Nanobody variants against limonene-1,2-epoxide hydrolase

The starting design was a 122-residue nanobody that sat against bacterial limonene-1,2-epoxide hydrolase mainly through its CDR2 and CDR3 loops. All structures and mutation effects were inferred from computation rather than measured.

Target sequence: MENHSVYSVGTAKEVVLALINAINHEDFQGARAYASTDMQFQGVLGAHYGAEAYFLDMEKMKLKYDIKRIFADGNDVCLLYNLDISGVTIFSCGWYHVEDGRVKSLKVVFDPRPILEKKK

Starting nanobody: EVQLVESGGGLVQAGGSLRLFCAASGFTVSTYTMAWLRQAPGKRREWVAMIFRGGYTAYADSVKDRFTISRDNAKNTVSLQMNSLKPEDTAIYFCAAASSLFPWKDADYDHWGQGTQVTVSS

Backbone model:
Amino acid sequence: MENHSVYSVGTAKEVVLALINAINHEDFQGARAYASTDMQFQGVLGAHYGAEAYFLDMEKMKLKYDIKRIFADGNDVCLLYNLDISGVTIFSCGWYHVEDGRVKSLKVVFDPRPILEKKK
Amino acid sequence: EVQLVESGGGLVQAGGSLRLFCAASGFTVSTYTMAWLRQAPGKRREWVAMIFRGGYTAYADSVKDRFTISRDNAKNTVSLQMNSLKPEDTAIYFCAAASSLFPWKDADYDHWGQGTQVTVSS
């Protein structure tokens, strides 16, 4: 009777690229449309549970993604990119899982030593 | 209610050691980035040491190799072992907690302790 939960016709790759484009343009309100409310983020230095916690942190950091490659297999997307954190360029990999046109989970890996060593 | 309470401060001669403790209530220390900051008289507050929820640590250059931050999840505490203390280490030391992954500014910390005084005499 009431399956109106399909909100996006885009592929998982398109959802992730739209999210990254919004973040790169500091459109954090628009970026929220590409994440489920209960999105789970797992990074090297810590995690966020819920999209709001994730985006509040992204608003503080204002990260600029320099995408190198993107791969997709169904609803899973692997993004390879360079990222500036605290004035240091870090090569990173993000694994995005997309459900119902929204990122449901994100796991990020990178070598944190360059940013830990430059912290003053 | 979240609360951070520092202890272990005091007077010590140069070259000596102190261990500071930060007891947390209202949250689990392993779910936050925990940090020690300090403020010397007439100076702005500066970052000293940090332990991320994933276990990585970072130190200000001025304390590297002399100070060690550690976390005791069973006691829900964070500590700062301070060795080879110098008069320049004299300050009020604050424990702080952040849900942000990169809490590089004072504004990035959600919770603060009251501070504990460390005085290093020559």
């Amino acid at each position: 009777m009431e399956n109106h939960s399909v909100y996006s016709v885009g592929t998982a790759k398109e959802v992730v690229l739209a999210l990254i484009n919004a973040i790169n343009h500091e459109d954090f309100q628009g970026a929220r449309a590409y994440a489920s409310t209960d999105m789970q983020f797992q990074g090297v230095l810590g995690a966020h549970y819920g999209a709001e916690a994730y985006f509040l942190d992204m608003e503080k950091m204002k990260l600029k993604y320099d995408i190198k490659r993107i791969f997709a297999d169904g609803n899973d997307v692997c993004l390879l990119y360079n990222l500036d954190i605290s004035g240091v360029t870090i090569f990173s990999c993000g694994w995005y899982h997309v459900e119902d046109g929204r990122v449901k989970s994100l796991k990020v890996v990178f070598d944190p030593r360059p940013i830990l060593e430059k912290k003053k | 209610e979240v609360q951070l309470v520092e202890s272990g401060g005091g007077l010590v001669q140069a070259g000596g050691s102190l261990r500071l403790f930060c007891a947390a209530s209202g949250f689990t220390v392993s779910t936050y980035t925990m940090a020690w900051l300090r403020q010397a008289p007439g100076k702005r507050r500066e970052w000293v040491a940090m332990i991320f929820r994933g276990g990585y640590t970072a130190y200000a250059d001025s304390v590297k190799d002399r100070f060690t931050i550690s976390r005791d999840n069973a006691k829900n505490t964070v500590s700062l072992q301070m060795n080879s203390l110098k008069p320049e280490d004299t300050a009020i030391y604050f424990c702080a907690a952040a849900s942000s992954l990169f809490p590089w500014k004072d504004a990035d910390y959600d919770h603060w302790g009251q501070g504990t005084q460390v005085t290093v005499s020559s």

Residues are numbered sequentially along each chain, not by an antibody scheme. In CDR2, Phe52, Tyr56 and Ala58 gathered around target Leu116, while Arg53 lay along the target's Leu45–Ala47 stretch. In CDR3, Ser100 hydrogen-bonded to target Asp57, and Leu101 and Phe102 covered largely nonpolar surface. Framework residues Trp47 and Asp61 met target Lys120. Each variant was built from, and compared with, the best design so far, called the incumbent.

1. Tyr56→Arg/Thr57→Glu replaced a ring resting on target Pro112 and Leu116 and a threonine with no steady contact. Predicted binding was weaker, and the nanobody could not be placed reliably. Losing aromatic cover over a nonpolar patch was a plausible cause, although either mutation could have contributed.

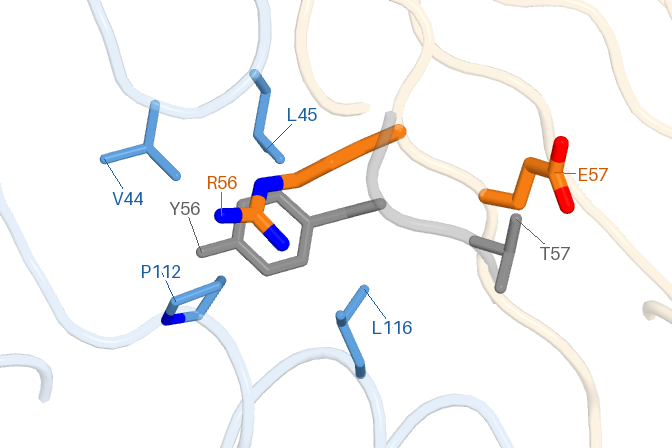
Tyr56→Arg/Thr57→Glu, with old side chains gray, new ones orange, and target Val44, Leu45, Pro112 and Leu116 blue. Here and below, any dashes link polar atoms that lie close in one sampled model; the description keeps to bonds found in a majority of the models.

2. Phe102→Ser/Trp104→Asn removed two aromatics, the first touching target Leu45, Met61, Ile85 and Ile115, the second hydrogen-bonded to target Ser86. Predicted binding was reduced. No dependable pose emerged, perhaps because small polar groups could not fill that hydrophobic surface.

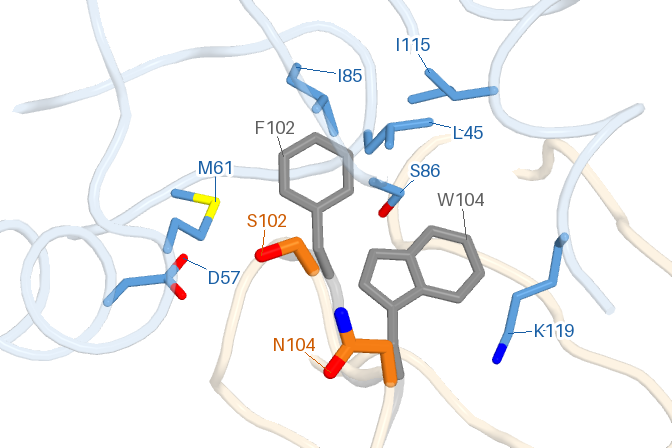
Phe102→Ser/Trp104→Asn, overlaid on the earlier pose, near target Leu45, Ile85, Ser86 and Ile115.

3. Arg53→Gln changed a residue that lay against target Gly46 and Ala47 and hydrogen-bonded to the target backbone at Leu45 and Ala47. Predicted binding was much stronger, and this variant became the incumbent. Glutamine kept the Gly46 contact and the Ala47 bond, while binder Trp104 settled against target Ser86. A shorter, neutral side chain probably made that bond with less cost from burying charge.

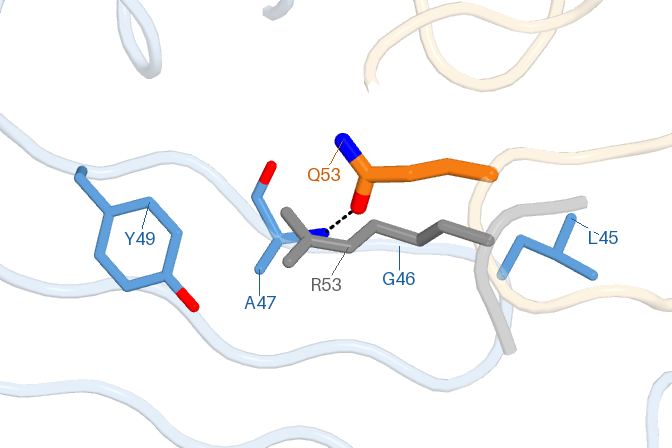
Arg53→Gln beside target Leu45, Gly46 and Ala47.

4. Thr57→Ile/Ala58→Lys altered two neighbors of target Leu116, which the threonine grazed and the alanine leaned on. Predicted binding was essentially unchanged, so the incumbent stayed. Lys58 added hydrogen bonds to the target backbone at Ile115 and Lys118, but these may merely have replaced bonds to water.

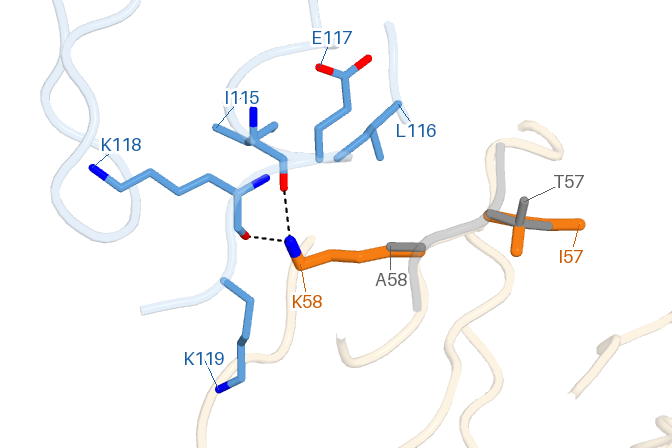
Thr57→Ile/Ala58→Lys beside target Ile115, Leu116 and Lys118.

5. Leu101→Phe/Trp104→Phe exchanged a leucine seated on target Phe41, Gly46 and His48 and a tryptophan against target Ser86 and Lys119. Predicted binding was greatly reduced. Phe101 also reached target Ala47, and Phe104 reached target Ile85 and Ile115, but the Ser86 hydrogen bond disappeared and binder Trp47 left target Lys120. The new rings may have shifted the overall fit.

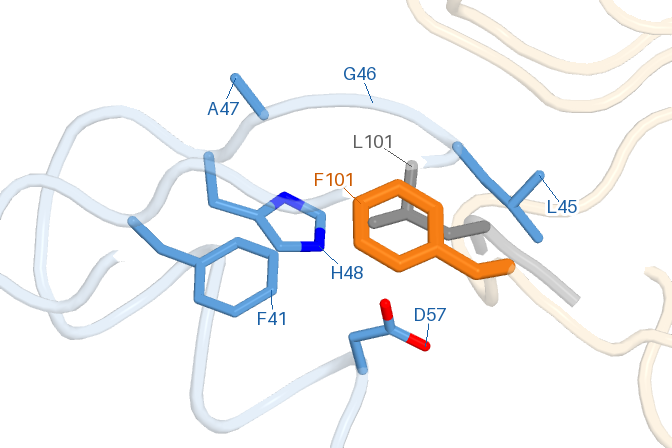
Leu101→Phe near target Phe41, Gly46, Ala47 and His48.

6. Gln53→Trp/Tyr56→Trp enlarged the glutamine bonded to target Ala47 and the tyrosine covering target Val44, Leu45, Pro112 and Leu116. The result was weaker predicted binding. The new rings reached target Gly43 and Arg113, but the Ala47 bond was lost, as was one between binder Gly54 and target Leu45. Extra surface apparently did not repay those hydrogen bonds.

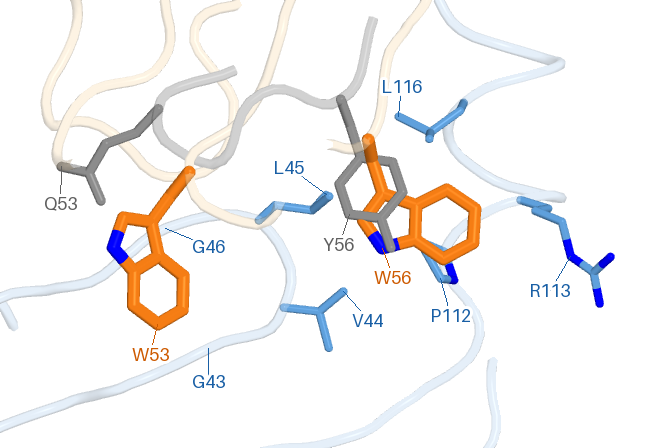
Gln53→Trp/Tyr56→Trp near target Gly43, Leu45, Pro112 and Arg113.

7. Thr57→Ile alone changed a residue that only brushed target Leu116. Predicted binding held about level, and the mutation was not kept. Isoleucine remained just as peripheral, and binder Trp104 stopped leaning on target Ser86 at no evident cost.

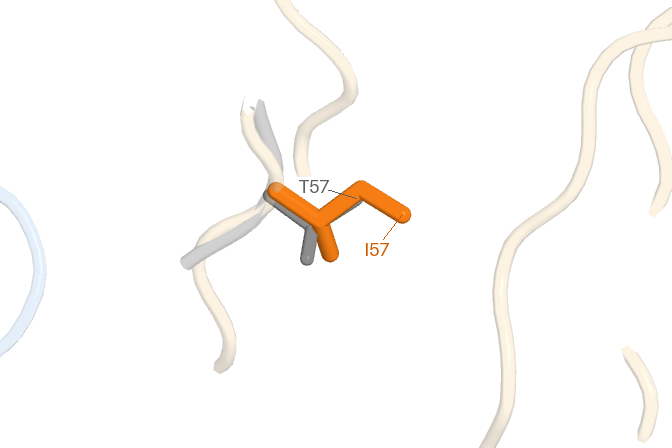
Thr57→Ile, with no target residue near enough to draw.

8. Leu101→Val shortened the side chain on target Phe41, Gly46 and His48. With predicted binding about the same, leucine stayed. Valine preserved those contacts and the bond from its backbone to target Asp57, suggesting that a smaller aliphatic group sufficed.

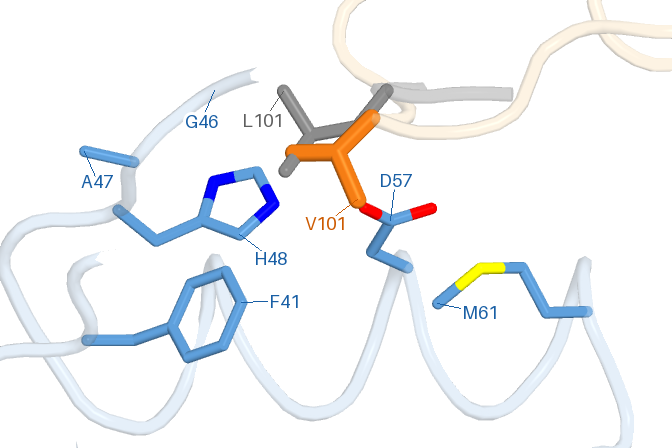
Leu101→Val near target Phe41, Gly46, His48 and Asp57.

9. Gly54→Ala added a methyl group where the binder's backbone hydrogen-bonded to that of target Leu45. Predicted binding improved, making this the incumbent. Alanine kept the bond and also packed against Leu45, although binder Trp104 eased off target Ser86. The methyl probably filled a small gap and may have stiffened the loop.

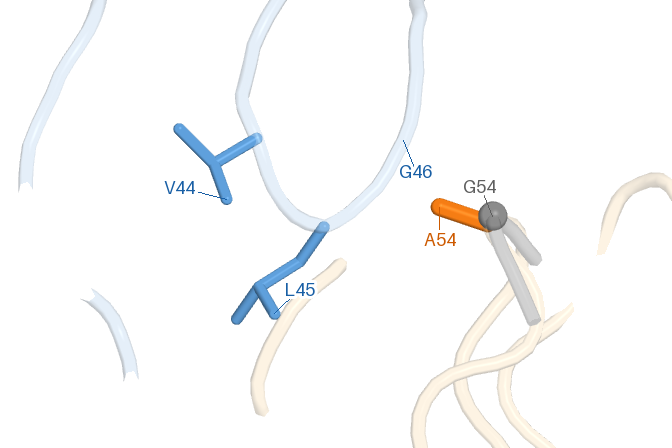
Gly54→Ala beside target Val44, Leu45 and Gly46.

10. Gln53→Phe/Leu101→Gln replaced the amide bonded to target Ala47 and the leucine on target Phe41, Gly46 and His48. Predicted binding was far weaker, and the pose was uncertain. Both sites were plausibly mismatched, since a phenyl ring cannot supply that hydrogen bond and an amide suits nonpolar packing poorly.

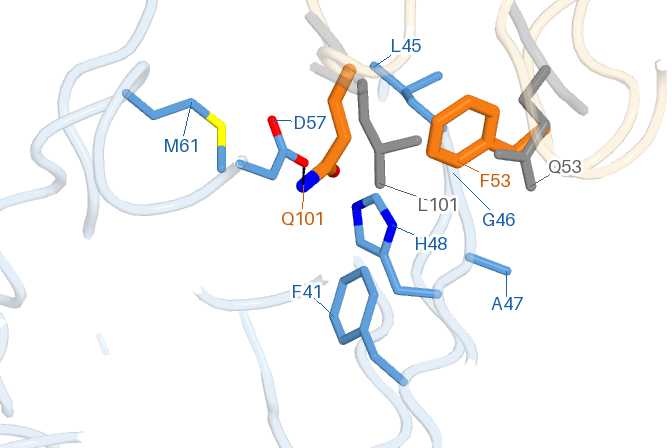
Gln53→Phe/Leu101→Gln near target Phe41, Gly46, Ala47 and His48.

11. Gln53→Arg/Leu101→Trp put larger residues at the same sites, against target Ala47 and Phe41 respectively. Predicted binding fell sharply, leaving no trustworthy pose. Arginine had already compared poorly with glutamine, so any cost of tryptophan could not be separated.

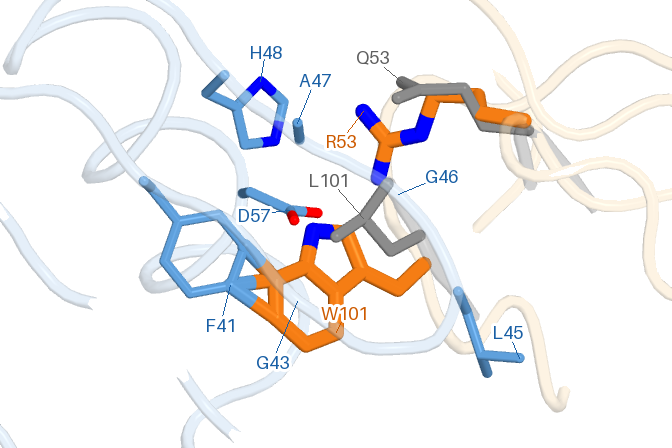
Gln53→Arg/Leu101→Trp near target Phe41, Leu45, Ala47 and His48.

12. Ala54→Gly/Ser99→Lys removed the methyl on target Leu45 and replaced a serine skimming target His48 and Lys60. Predicted binding was much reduced. Gly54 kept its backbone bond but lost the packing, and Lys99 only grazed His48. The loss exceeded alanine's earlier gain, hinting that positive charge near Lys60 was also costly.

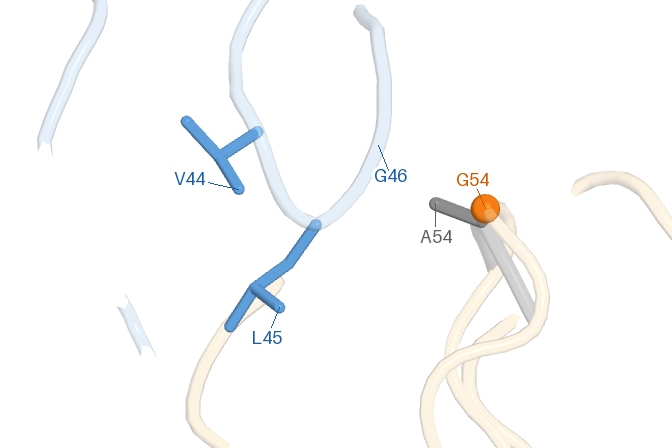
Ala54→Gly beside target Val44, Leu45 and Gly46.

13. Leu101→Arg/Pro103→Lys changed the leucine on target Phe41, Gly46 and His48 and a proline without a steady contact. Much weaker predicted binding followed. Arg101 formed a salt bridge with target Asp57 but left Gly46 and His48, and both new residues touched target Met61. Burying charge or losing proline's rigidity may have outweighed these additions.

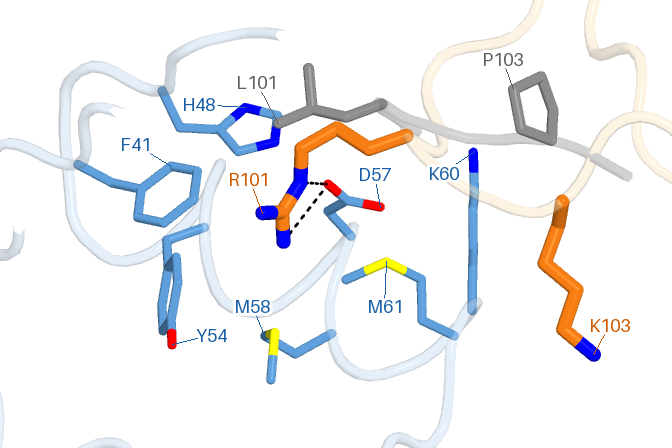
Leu101→Arg/Pro103→Lys near target Phe41, Asp57 and Met61.

14. Asp110→Trp replaced a CDR3 carboxylate paired with target Lys60. Predicted binding was reduced. Tryptophan found no lasting contact, so the missing salt bridge was the likely reason.

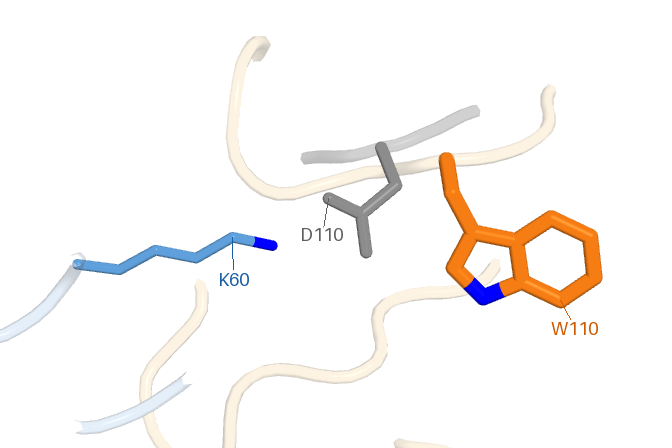
Asp110→Trp beside target Lys60.

15. Trp104→Met/Asp108→Tyr changed residues that lightly touched target Ser86 and Lys60, respectively. Predicted binding was stronger, and both mutations entered the incumbent. Met104 remained marginal, whereas Tyr108 lay against Lys60 and hydrogen-bonded to its backbone. That contact offered a plausible explanation, but neither mutation was tested alone.

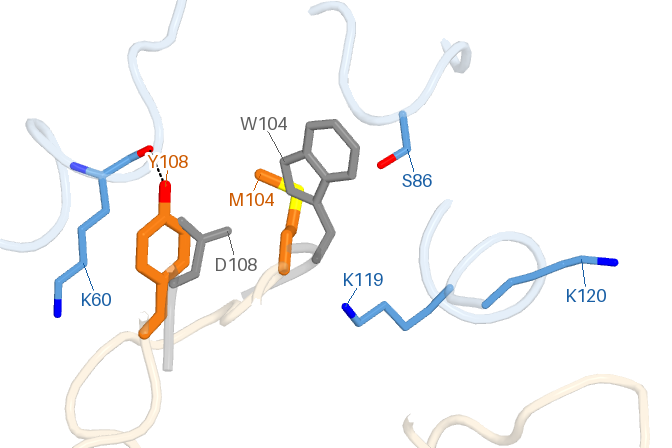
Trp104→Met/Asp108→Tyr near target Lys60, Ser86 and Lys119.

16. Gln53→Leu placed a similarly sized hydrocarbon where glutamine touched target Gly46 and bonded to the target backbone at Leu45 and Ala47. Predicted binding dropped steeply. Of these contacts only the Ala47 bond was lost, pointing to a role for the amide.

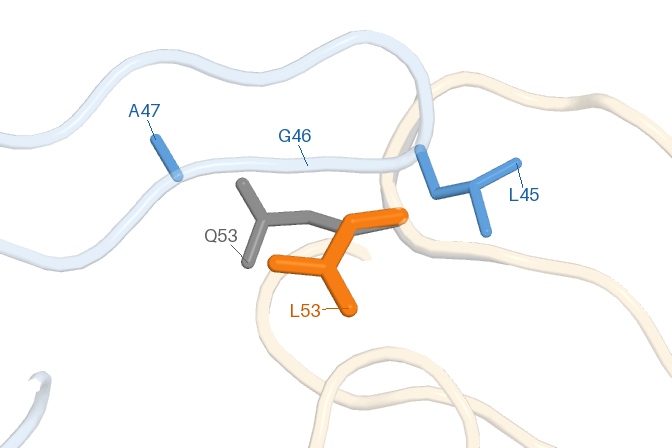
Gln53→Leu beside target Leu45, Gly46 and Ala47.

17. Gln53→Trp/Thr57→Val altered the partner of target Ala47 and the threonine at the edge of target Leu116. Predicted binding was far weaker, with no reliable placement. Because position 57 had tolerated isoleucine, tryptophan was the likelier cause.

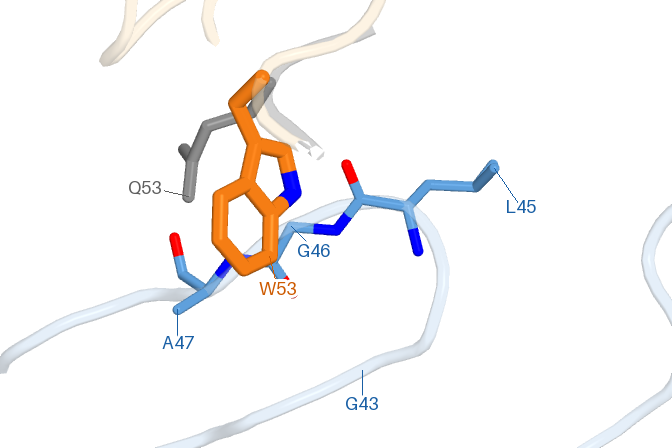
Gln53→Trp, overlaid on the earlier pose, near target Gly43, Leu45, Gly46 and Ala47.

18. Gln53→Asn shortened the amide side chain bonded to target Ala47 by one methylene. Predicted binding was greatly reduced. Asparagine still met target Leu45 and Gly46 but lost the Ala47 bond, and binder Tyr56 slipped off Leu45. The shorter amide apparently could not reach.

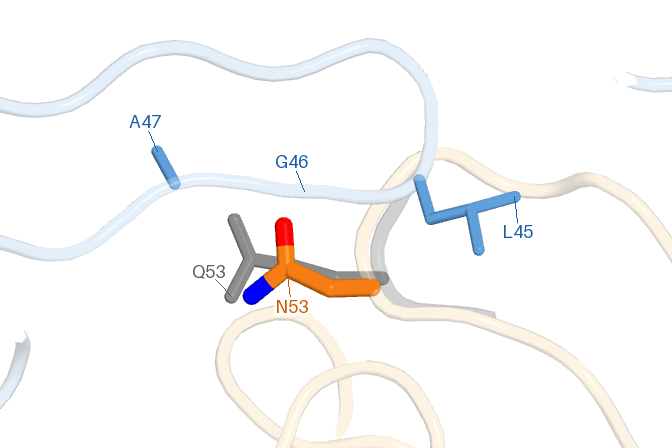
Gln53→Asn beside target Leu45, Gly46 and Ala47.

The best design was variant 15, carrying Arg53→Gln/Gly54→Ala/Trp104→Met/Asp108→Tyr. Its interface was modelled with confidence, and its predicted binding was much stronger than that of the start.

Final nanobody: EVQLVESGGGLVQAGGSLRLFCAASGFTVSTYTMAWLRQAPGKRREWVAMIFQAGYTAYADSVKDRFTISRDNAKNTVSLQMNSLKPEDTAIYFCAAASSLFPMKDAYYDHWGQGTQVTVSS

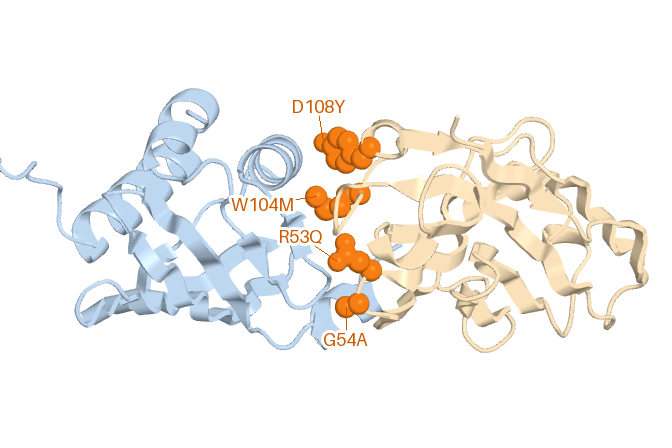
The final complex, with the target pale blue, the binder pale orange, and side chains differing from the start as orange spheres.

Against this target, the predictions favored a close fit of CDR2 to the target's Leu45–Ala47 stretch. Binder position 53 did best with glutamine, neutral and long enough to reach the Ala47 backbone, and position 54 with alanine against Leu45. The favored designs kept aromatic Phe52, Tyr56 and Phe102 over the nonpolar surface around target Leu45, Ile115 and Leu116, although none was varied alone. Binder position 101 suited leucine or valine, and target Lys60 was best met by acidic Asp110 and probably Tyr108 of the binder.

The predictions disfavored charged, nonpolar or shortened replacements for binder Gln53 and, in paired mutations, bulky or polar residues at 101 and added positive charge in CDR3. Extra contacts generally did not help when they displaced the existing fit.